The target is the SUI1 domain-containing protein from Arcella intermedia.

Target sequence: MTQVLNLERKGALFEDEDNTLNQTHNIHIRVVQRTNRKRITFVEGLPQKLNFHRTLRDLRKKLNCNGSIIEDPDLGNVIQLQGDHRQEVFNFLVETKISPDPNHIQIHGIT

Starting binder sequence: DYLERIIRNMRNYRRYIVEQMQEIEKSKDSKKEKKIRIRKLLKELKDYLKELEEIDNDDNEFKNALDDLYYFKLRLKDMLASQ

This is the structural model for those sequences.
């Protein structure tokens, strides 16, 4: 029970909640539904120095799915995976320490 | 072959979309003018995707190119919302 005080004073310790949640290294996991009801997972905001080819290979193997790397001129490399893998990707990023702090990962609803 | 030509056209179209997105961002257009241009691109991409979805093919290169276009559809929606 040693750290209870932080939750009750969150508003008092931060000017706006944006300061805590709006880090430049936030990772976004997003899903799009295709016309034929198949789903695609996109992972944005991964660290620039990440070995993207190795990471994709590990994800494809762990999730038993196909995928690719997409270049976004603003966001850098984006990992694409076939299917809805929001939770599995979240767990992978935390377990492998690519993003050990879960608060830096945002899972979005399907669009 | 026929599929190879389709994939090449998809890649060319992806390049065109990215170039248009960058040009719109750098332009002196008003927010209203940018919205009109983005909506036009989004409609064109949606129509193209509908045509591509009629091609029932399991080729991995085709599927990757298709997903690439779906990603930029999502990015165009983001861009529209940010105006």
């Amino acid at each position: 029970m040693t750290q209870v005080l932080n939750l009750e004073r969150k508003g008092a310790l931060f000017e706006d909640e944006d300061n805590t949640l709006n880090q430049t290294h936030n990772i976004h996991i997003r899903v799009v539904q295709r016309t034929n009801r198949k789903r695609i997972t996109f992972v944005e905001g991964l660290p620039q120095k990440l070995n993207f080819h190795r990471t994709l290979r590990d994800l494809r193997k762990k999730l038993n799915c196909n995928g690719s790397i997409i270049e976004d001129p603003d966001l850098g490399n984006v990992i694409q995976l076939q299917g809805d893998h929001r939770q599995e990707v979240f767990n992978f990023l935390v377990e492998t320490k690519i993003s050990p702090d879960p608060n830096h990962i945002q899972i979005h609803g399907i669009t | 072959d026929y599929l190879e030509r389709i994939i090449r056209n998809m890649r060319n179209y992806r390049r065109y979309i990215v170039e248009q997105m960058q040009e719109i961002e750098k332009s002196k257009d008003s927010k209203k003018e940018k919205k009109i241009r983005i909506r036009k691109l989004l409609k064109e991409l949606k129509d193209y995707l509908k045509e591509l979805e009629e091609i029932d093919n399991d080729d991995n290169e085709f599927k990757n190119a298709l997903d690439d276009l779906y990603y930029f559809k999502l990015r165009l929606k983001d861009m529209l919302a940010s105006q």

Every structure here is a computer model of binder and target together, and every outcome is a prediction drawn from such models, not a measurement.

## Round 1: Position 74

The binder's Leu74, in helix 3, rests against target Arg30, Val32 and Phe42. What does Leu74→Trp do?

It is predicted to destabilize the complex. Tryptophan keeps Arg30 and Val32 but trades Phe42 for Glu44, while binder Tyr71 loses its hydrogen bond and packing with target Glu44. The large ring probably fits poorly and disturbs its neighbor.

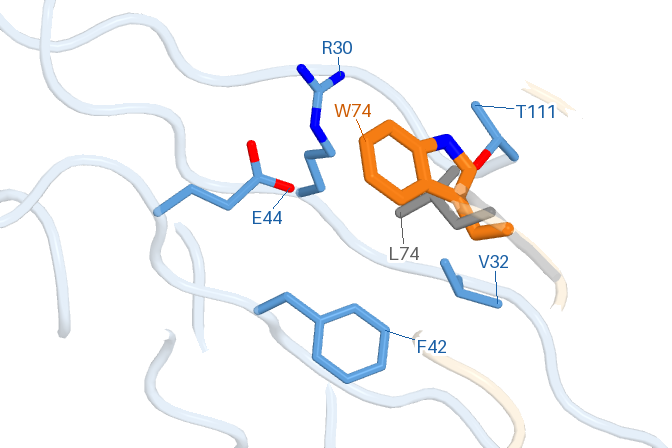
Leu74→Trp beside target Arg30, Val32, Phe42 and Glu44, with the old side chain gray, the new one orange and target residues blue. These views use one predicted model apiece and draw its polar contacts as dashes; the discussion ignores those that don't recur across predictions.

## Round 2: Position 64

Binder Asn64, also in helix 3, touches target Ser68. How does Asn64→Trp fare?

The modeled complex is destabilized, although tryptophan keeps Ser68 and adds a hydrogen bond to the backbone of target Gly67. The contacts do not explain this, but the ring may be too bulky for the site.

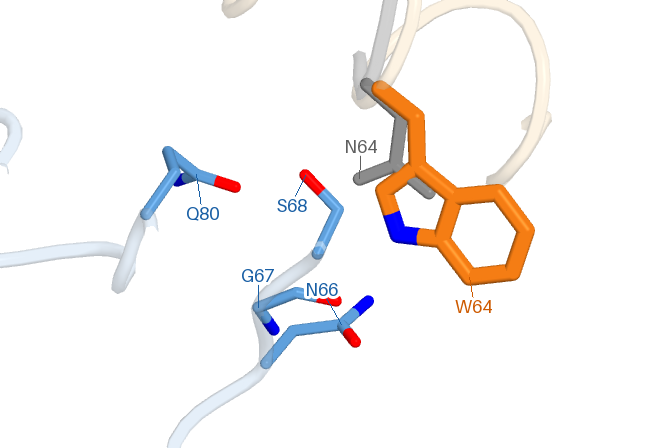
Asn64→Trp with target Asn66, Gly67, Ser68 and Gln80.

## Round 3: Positions 58 and 63

Neither the binder's loop residue Asp58 nor its helix 3 residue Lys63 holds a lasting contact with the target. What follows from Asp58→Glu/Lys63→Asp?

The pair is predicted to stabilize the complex and becomes the working design. Glu58 stays free, Asp63 just grazes target Gln82, and binder Asp67 loses its hydrogen bond to Gln82. Reversing the charge at 63 may suit the target's Arg34 and Lys38, but neither mutation is tested alone.

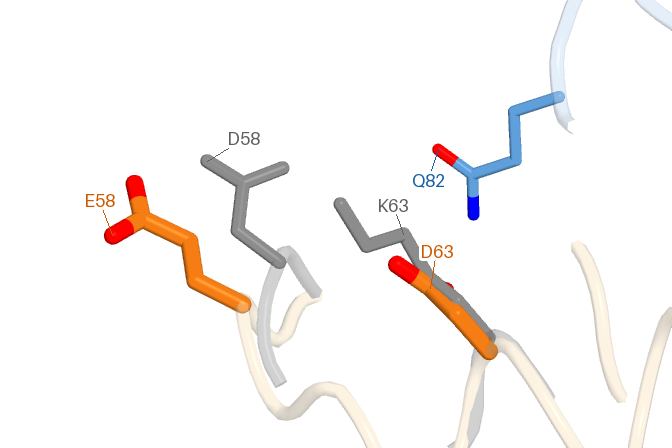
Asp58→Glu/Lys63→Asp with target Gln82.

## Round 4: Positions 22 and 72

Binder Gln22, in helix 1, brushes target Pro73, while Phe72, in helix 3, lies against target Ile70, Asp72 and Pro73. What about Gln22→Tyr/Phe72→Tyr?

Predicted stability is about the same, so the pair is set aside. Tyr22 finds no partner. Tyr72 keeps Ile70 and hydrogen-bonds to target Asp72, but leaves Pro73, and binder Tyr71 loses its hold on Asp72. One tyrosine's bond may simply replace the other's.

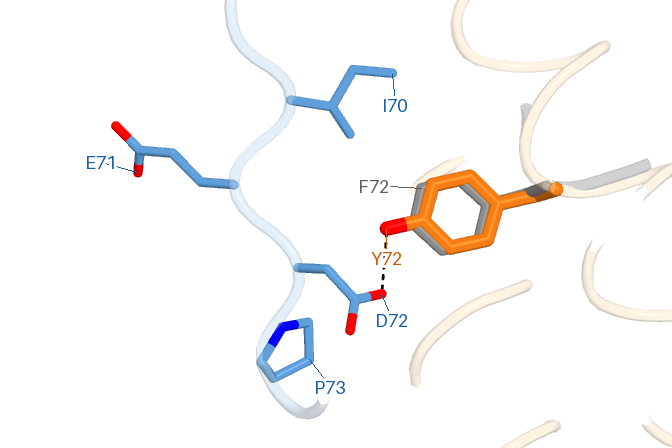
Phe72→Tyr with target Ile70, Glu71, Asp72 and Pro73.

## Round 5: Position 68

In helix 3, binder Asp68 leans on target Ile70. What does Asp68→Glu, one carbon longer, do?

This mutation is predicted to stabilize the complex, and the working design takes it up. Glu68 still touches Ile70, while binder Phe72 loses target Pro73. No new contact accounts for the gain. The extra methylene may cover the isoleucine better, and glutamate generally favors helices more than aspartate does.

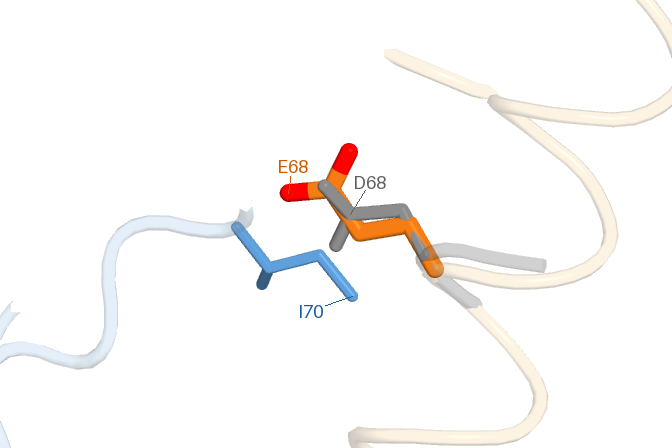
Asp68→Glu with target Ile70.

## Round 6: Position 66

Binder Leu66, in helix 3, sits against target Arg34. What happens with Leu66→Val?

The prediction is a stabilized complex, so Val66 is carried forward. Valine still touches Arg34, and its neighbors make new bonds. Binder Asp63 gains a backbone hydrogen bond to target Arg34 and a salt bridge with Lys38, and binder Asn64 bonds to target Gln82, though binder Phe72 leaves target Asp72. The shorter side chain plausibly lets this end of the helix settle closer.

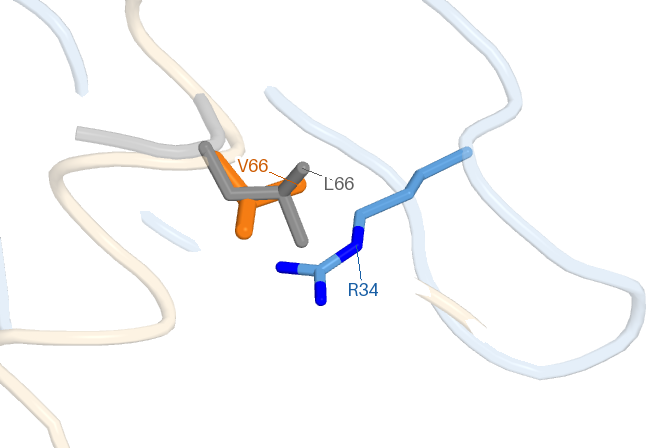
Leu66→Val with target Arg34.

## Round 7: Position 66 again

Binder Val66 offers target Arg34 only a nonpolar surface. How does an opposite charge, Val66→Glu, compare?

Glutamate is predicted to destabilize the complex, and valine stays. Glu66 does form a salt bridge with Arg34, but binder Glu53 loses its own bridge and packing there. Binder Arg14 also loses its hydrogen bond to the backbone of target Glu71. The new acid seems to displace an existing partner instead of adding one.

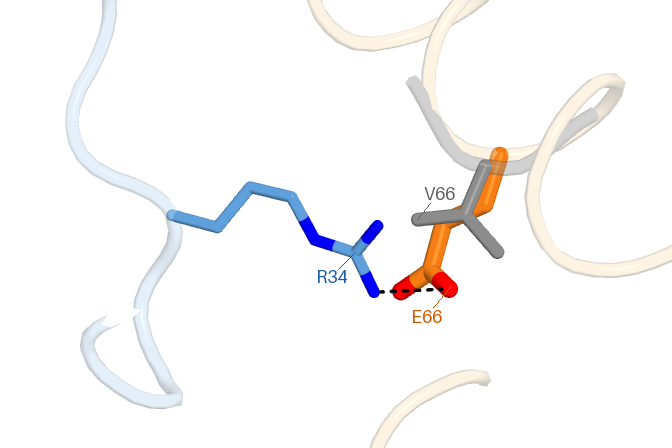
Val66→Glu with target Arg34.

## Round 8: Position 25

Binder Glu25, in helix 1, lies near the like charge of target Asp74. What is the effect of Glu25→Met?

Stability is predicted to change little, and Glu25 remains. Methionine removes the charge but makes no lasting contact, while hydrogen bonds from binder Arg14 to target Glu71 and from binder Tyr71 to target Glu44 disappear. The repulsion may be weak, or those losses may offset its removal.

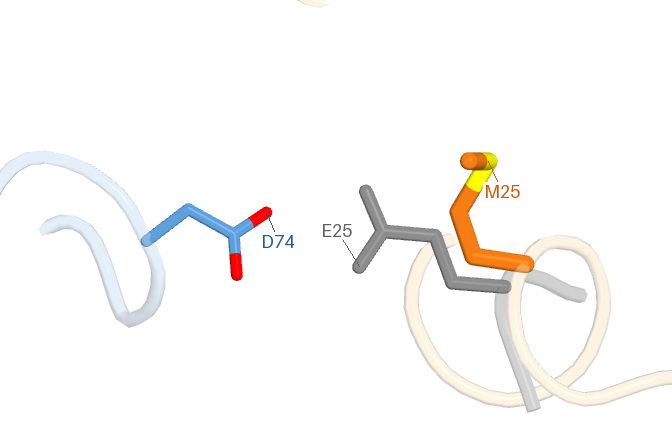
Glu25→Met with target Asp74.

## Round 9: Position 64 again

Binder Asn64 now touches target Ser68 and hydrogen-bonds to Gln80, Gln82 and the backbone of Gly67. Where does Asn64→Leu lead?

It leaves the modeled complex about as stable as before and is not adopted. Leucine lies against target Asn66, Gly67 and Gln82, and binder Asp67 regains its bond to Gln82. Packing apparently makes up for the lost hydrogen bonds. Alongside round 2, this suggests that size matters more here than polarity.

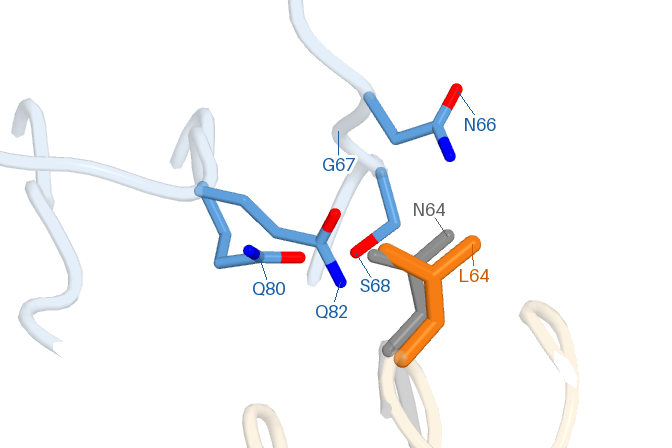
Asn64→Leu with target Asn66, Gly67, Ser68, Gln80 and Gln82.

## Round 10: Position 62

Binder Phe62 belongs to helix 3 but does not engage the target. Does Phe62→Tyr make a difference?

No appreciable change in stability is predicted, and phenylalanine is kept. Tyrosine makes no lasting contact either, so its hydroxyl presumably has nothing to contribute.

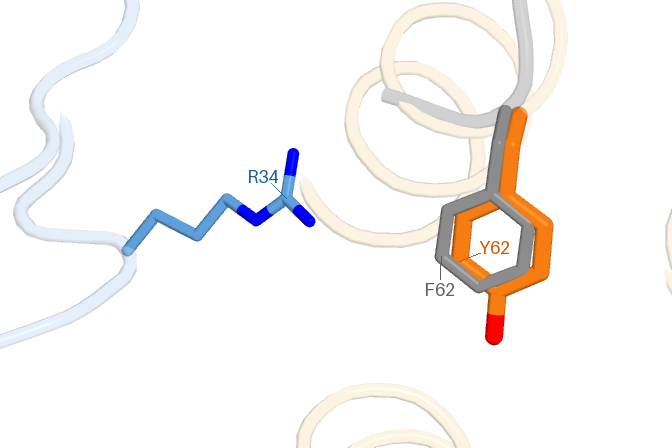
Phe62→Tyr with target Arg34.

## Round 11: Positions 67 and 75

In helix 3, binder Asp67 forms a salt bridge with target Arg34, touches Ile40 and hydrogen-bonds to Gln80. Binder Arg75 pairs with target Asp72 and Asp74 and rests on target Leu75. What comes of Asp67→Glu/Arg75→Leu?

Together they are predicted to destabilize the complex. Glu67 keeps the aspartate's partners and also reaches Gln82. The new leucine retains only target Leu75, and binder Val18 and Gln22 both lose target Pro73. The two lost salt bridges are a likely cause, though this round cannot separate the mutations.

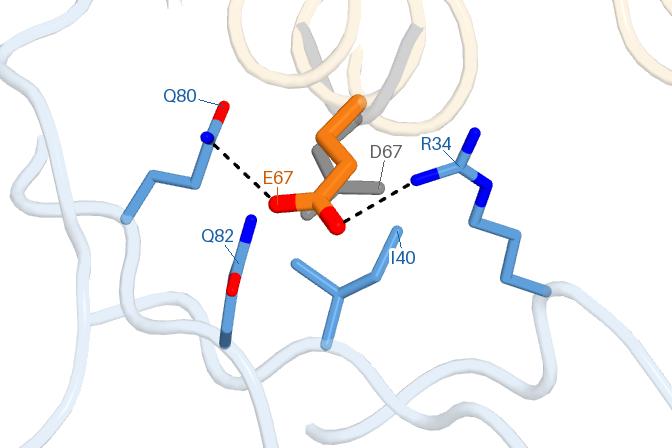
Asp67→Glu with target Arg34, Ile40, Gln80 and Gln82.

## Round 12: Position 71

Binder Tyr71, in helix 3, nestles among target Phe42, Glu44, Ile70, Asp72 and Val78, hydrogen-bonding to both acids. What does Tyr71→Asn do?

A large destabilization is predicted, and the binder can no longer be placed reliably on the target. New contacts therefore cannot be described. Asparagine can form hydrogen bonds, but it is probably too short and polar to fill the space the ring occupied.

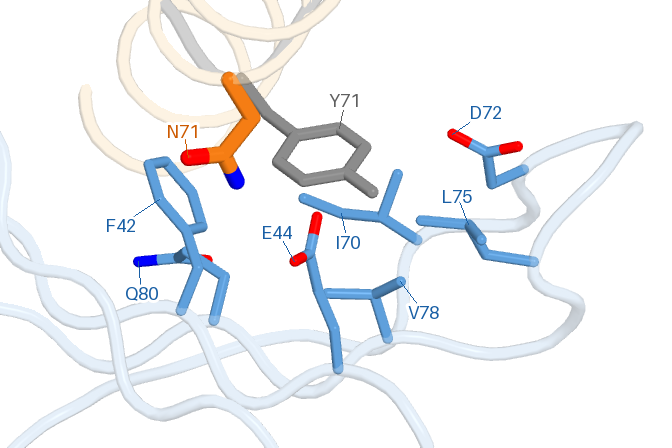
Tyr71→Asn, with the variant laid onto the earlier design's pose, among target Phe42, Glu44, Ile70, Asp72 and Val78.

## Round 13: Positions 14 and 74

Binder Arg14, in helix 1, hydrogen-bonds to the backbone of target Glu71, and binder Leu74 touches target Arg30, Val32 and Phe42. How does Arg14→Gly/Leu74→Ile turn out?

The complex is destabilized in the prediction. Gly14 makes no contact, Ile74 keeps Val32 and Phe42 but not Arg30, and binder Asp78 loses its salt bridge with target Arg30. Glycine may weaken helix 1, and isoleucine's branching may fit less well. Either or both could be responsible.

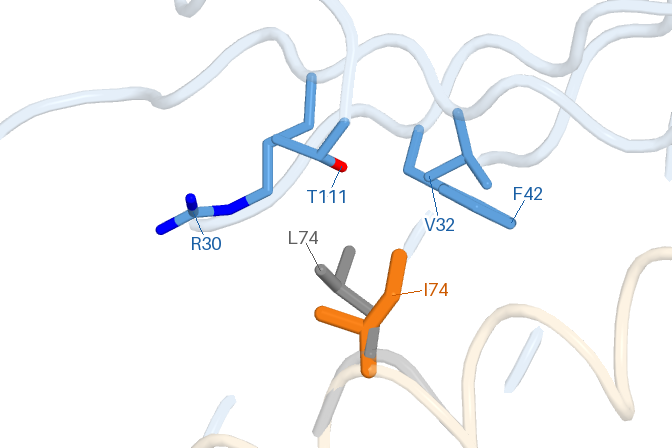
Leu74→Ile with target Arg30, Val32, Phe42 and Thr111.

## Round 14: Position 75

Binder Arg75 bridges target Asp72 and Asp74 and touches target Leu75. What does Arg75→Leu do by itself?

Alone, too, it is predicted to destabilize the complex. Leucine loses all three partners and only skims target Glu44, while binder Gln22 leaves target Pro73. This acidic loop appears to need a positive partner. The mutation could thus account for round 11, leaving the effect of binder Glu67 unknown.

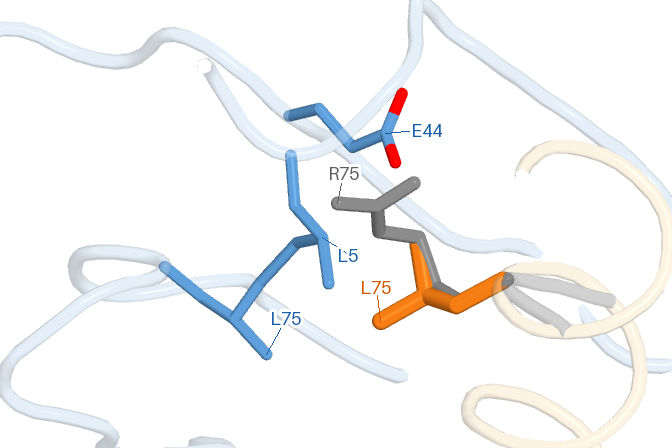
Arg75→Leu, with the old binder laid onto the new pose, beside target Leu5, Glu44 and Leu75.

## Round 15: Position 25 again

Binder Glu25 still sits close to target Asp74. What about a shorter acid, Glu25→Asp?

Predicted stability holds roughly level, and the working design is unchanged. Aspartate has no lasting contact and no longer approaches Asp74. Since methionine also made little difference, this repulsion probably costs little.

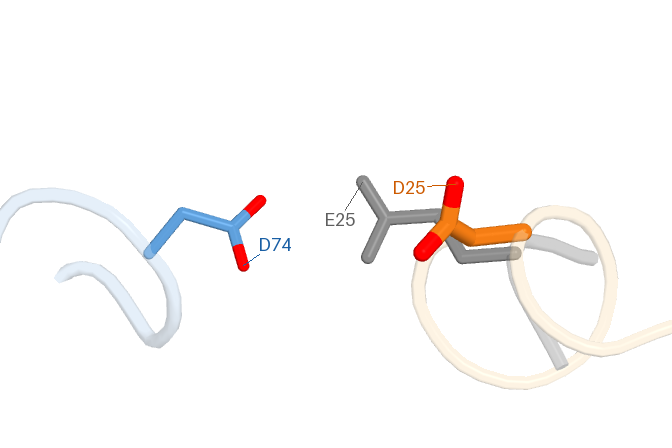
Glu25→Asp with target Asp74.

## Round 16: Position 71 again

Binder Tyr71 touches target Phe42, Ile70 and Val78 and hydrogen-bonds to Glu44 and Asp72. What is the result of removing its hydroxyl with Tyr71→Phe?

The complex is predicted to be about equally stable, and tyrosine stays. Phenylalanine touches all five residues without either hydrogen bond. Binder Leu74 loses target Phe42, and binder Asp78 loses target Arg30. Set against round 12, this points to the ring as the essential part.

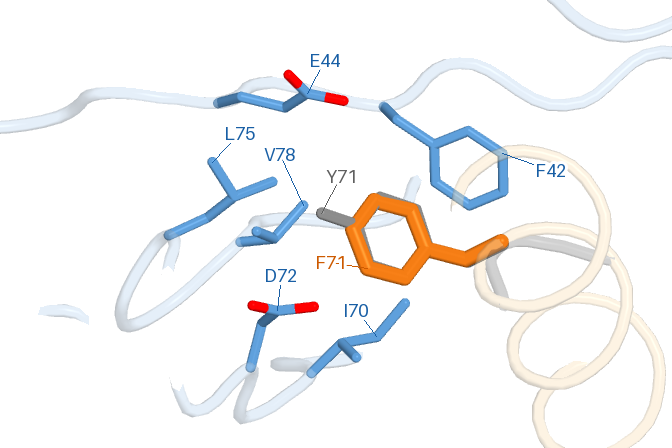
Tyr71→Phe with target Phe42, Glu44, Ile70, Asp72 and Val78.

## Round 17: Positions 53 and 68

Binder Glu53, in helix 2, lies against target Arg34 and forms a salt bridge with it, while binder Glu68 touches target Ile70. What follows from Glu53→Gln/Glu68→Tyr?

The pair is predicted to destabilize the complex greatly. Gln53 makes only glancing contact with target Arg34 and Thr35. Tyr68 keeps Ile70 and bonds to the backbone of target Glu71, which binder Arg14 gives up. The lost salt bridge echoes round 7 and is a plausible cause, but tyrosine's bulk may also contribute.

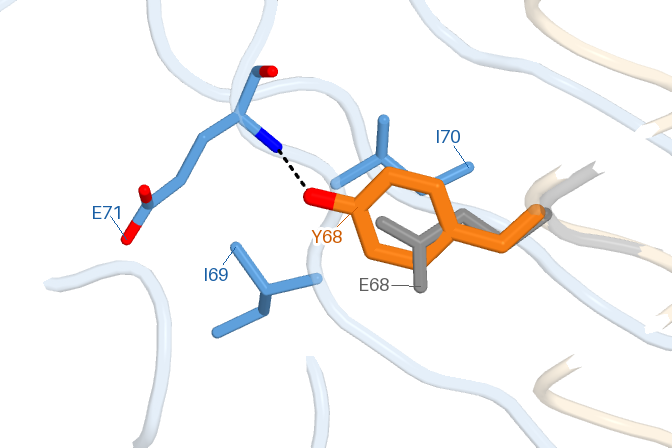
Glu68→Tyr with target Ile69, Ile70 and Glu71.

## Round 18: Position 67

Binder Asp67 pairs with target Arg34, touches Ile40 and hydrogen-bonds to Gln80. How does the neutral amide of Asp67→Asn compare?

It is predicted to stabilize the complex and joins the working design. Asn67 keeps Ile40 and Gln80 and now meets Arg34 through a hydrogen bond. Binder Glu68 gains a bond to target Ser68, while binder Arg14 loses its bond to target Glu71 and binder Asp63 its backbone bond to Arg34. With binder Glu53 and Asp63 already pairing with Arg34, another acid may be surplus, and an amide is probably easier to bury beside Ile40.

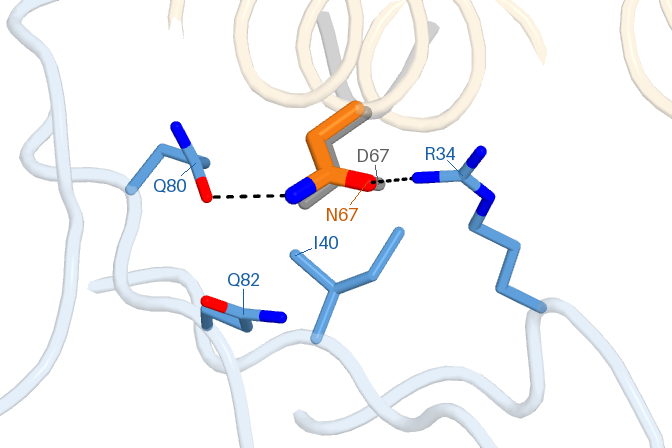
Asp67→Asn with target Arg34, Ile40, Gln80 and Gln82.

## The resulting design

The best design overall carries Asp58→Glu/Lys63→Asp/Leu66→Val/Asp67→Asn/Asp68→Glu. Its complex is predicted to be far more stable than the starting one, and its interface is modeled with confidence.

Final binder sequence: DYLERIIRNMRNYRRYIVEQMQEIEKSKDSKKEKKIRIRKLLKELKDYLKELEEIDNEDNEFDNAVNELYYFKLRLKDMLASQ

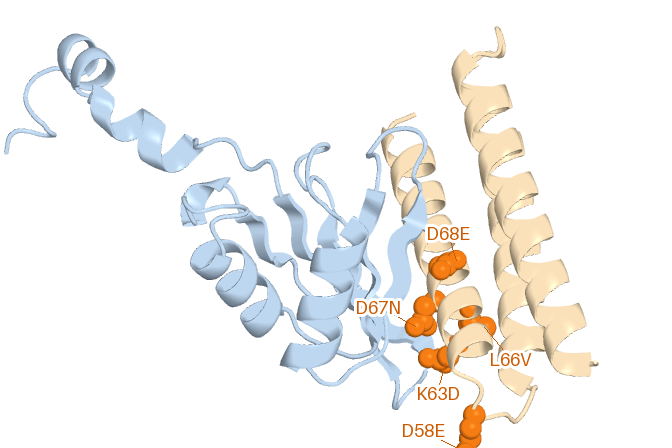
The whole final complex, with the target pale blue, the binder pale orange and the side chains that differ from the start as orange spheres.

## What this target wants

The predictions favor a binder whose helix 3 lies across the target's strands, anchored by an aromatic ring at binder position 71 against target Phe42, Ile70 and Val78. Tyrosine and phenylalanine serve about equally. Leucine is favored at binder position 74, against target Val32 and Phe42, and arginine at 75, facing target Asp72 and Asp74.

Around target Arg34, the models favor acids at binder positions 53 and 63, the latter also reaching target Lys38, although neither acid is tested in isolation. They prefer a small nonpolar valine at binder position 66, a neutral asparagine at 67 and glutamate at 68, over target Ile70. Binder positions 25 and 62 are indifferent to the changes tried, and 64 accepts asparagine or leucine.

The predictions argue against losing the ring at binder position 71, replacing the arginine at 75 with leucine, placing tryptophan at 64 or 74, and adding an acid at 66 that competes for target Arg34. They favor a new hydrogen bond or salt bridge only when it is worth more than whatever it displaces.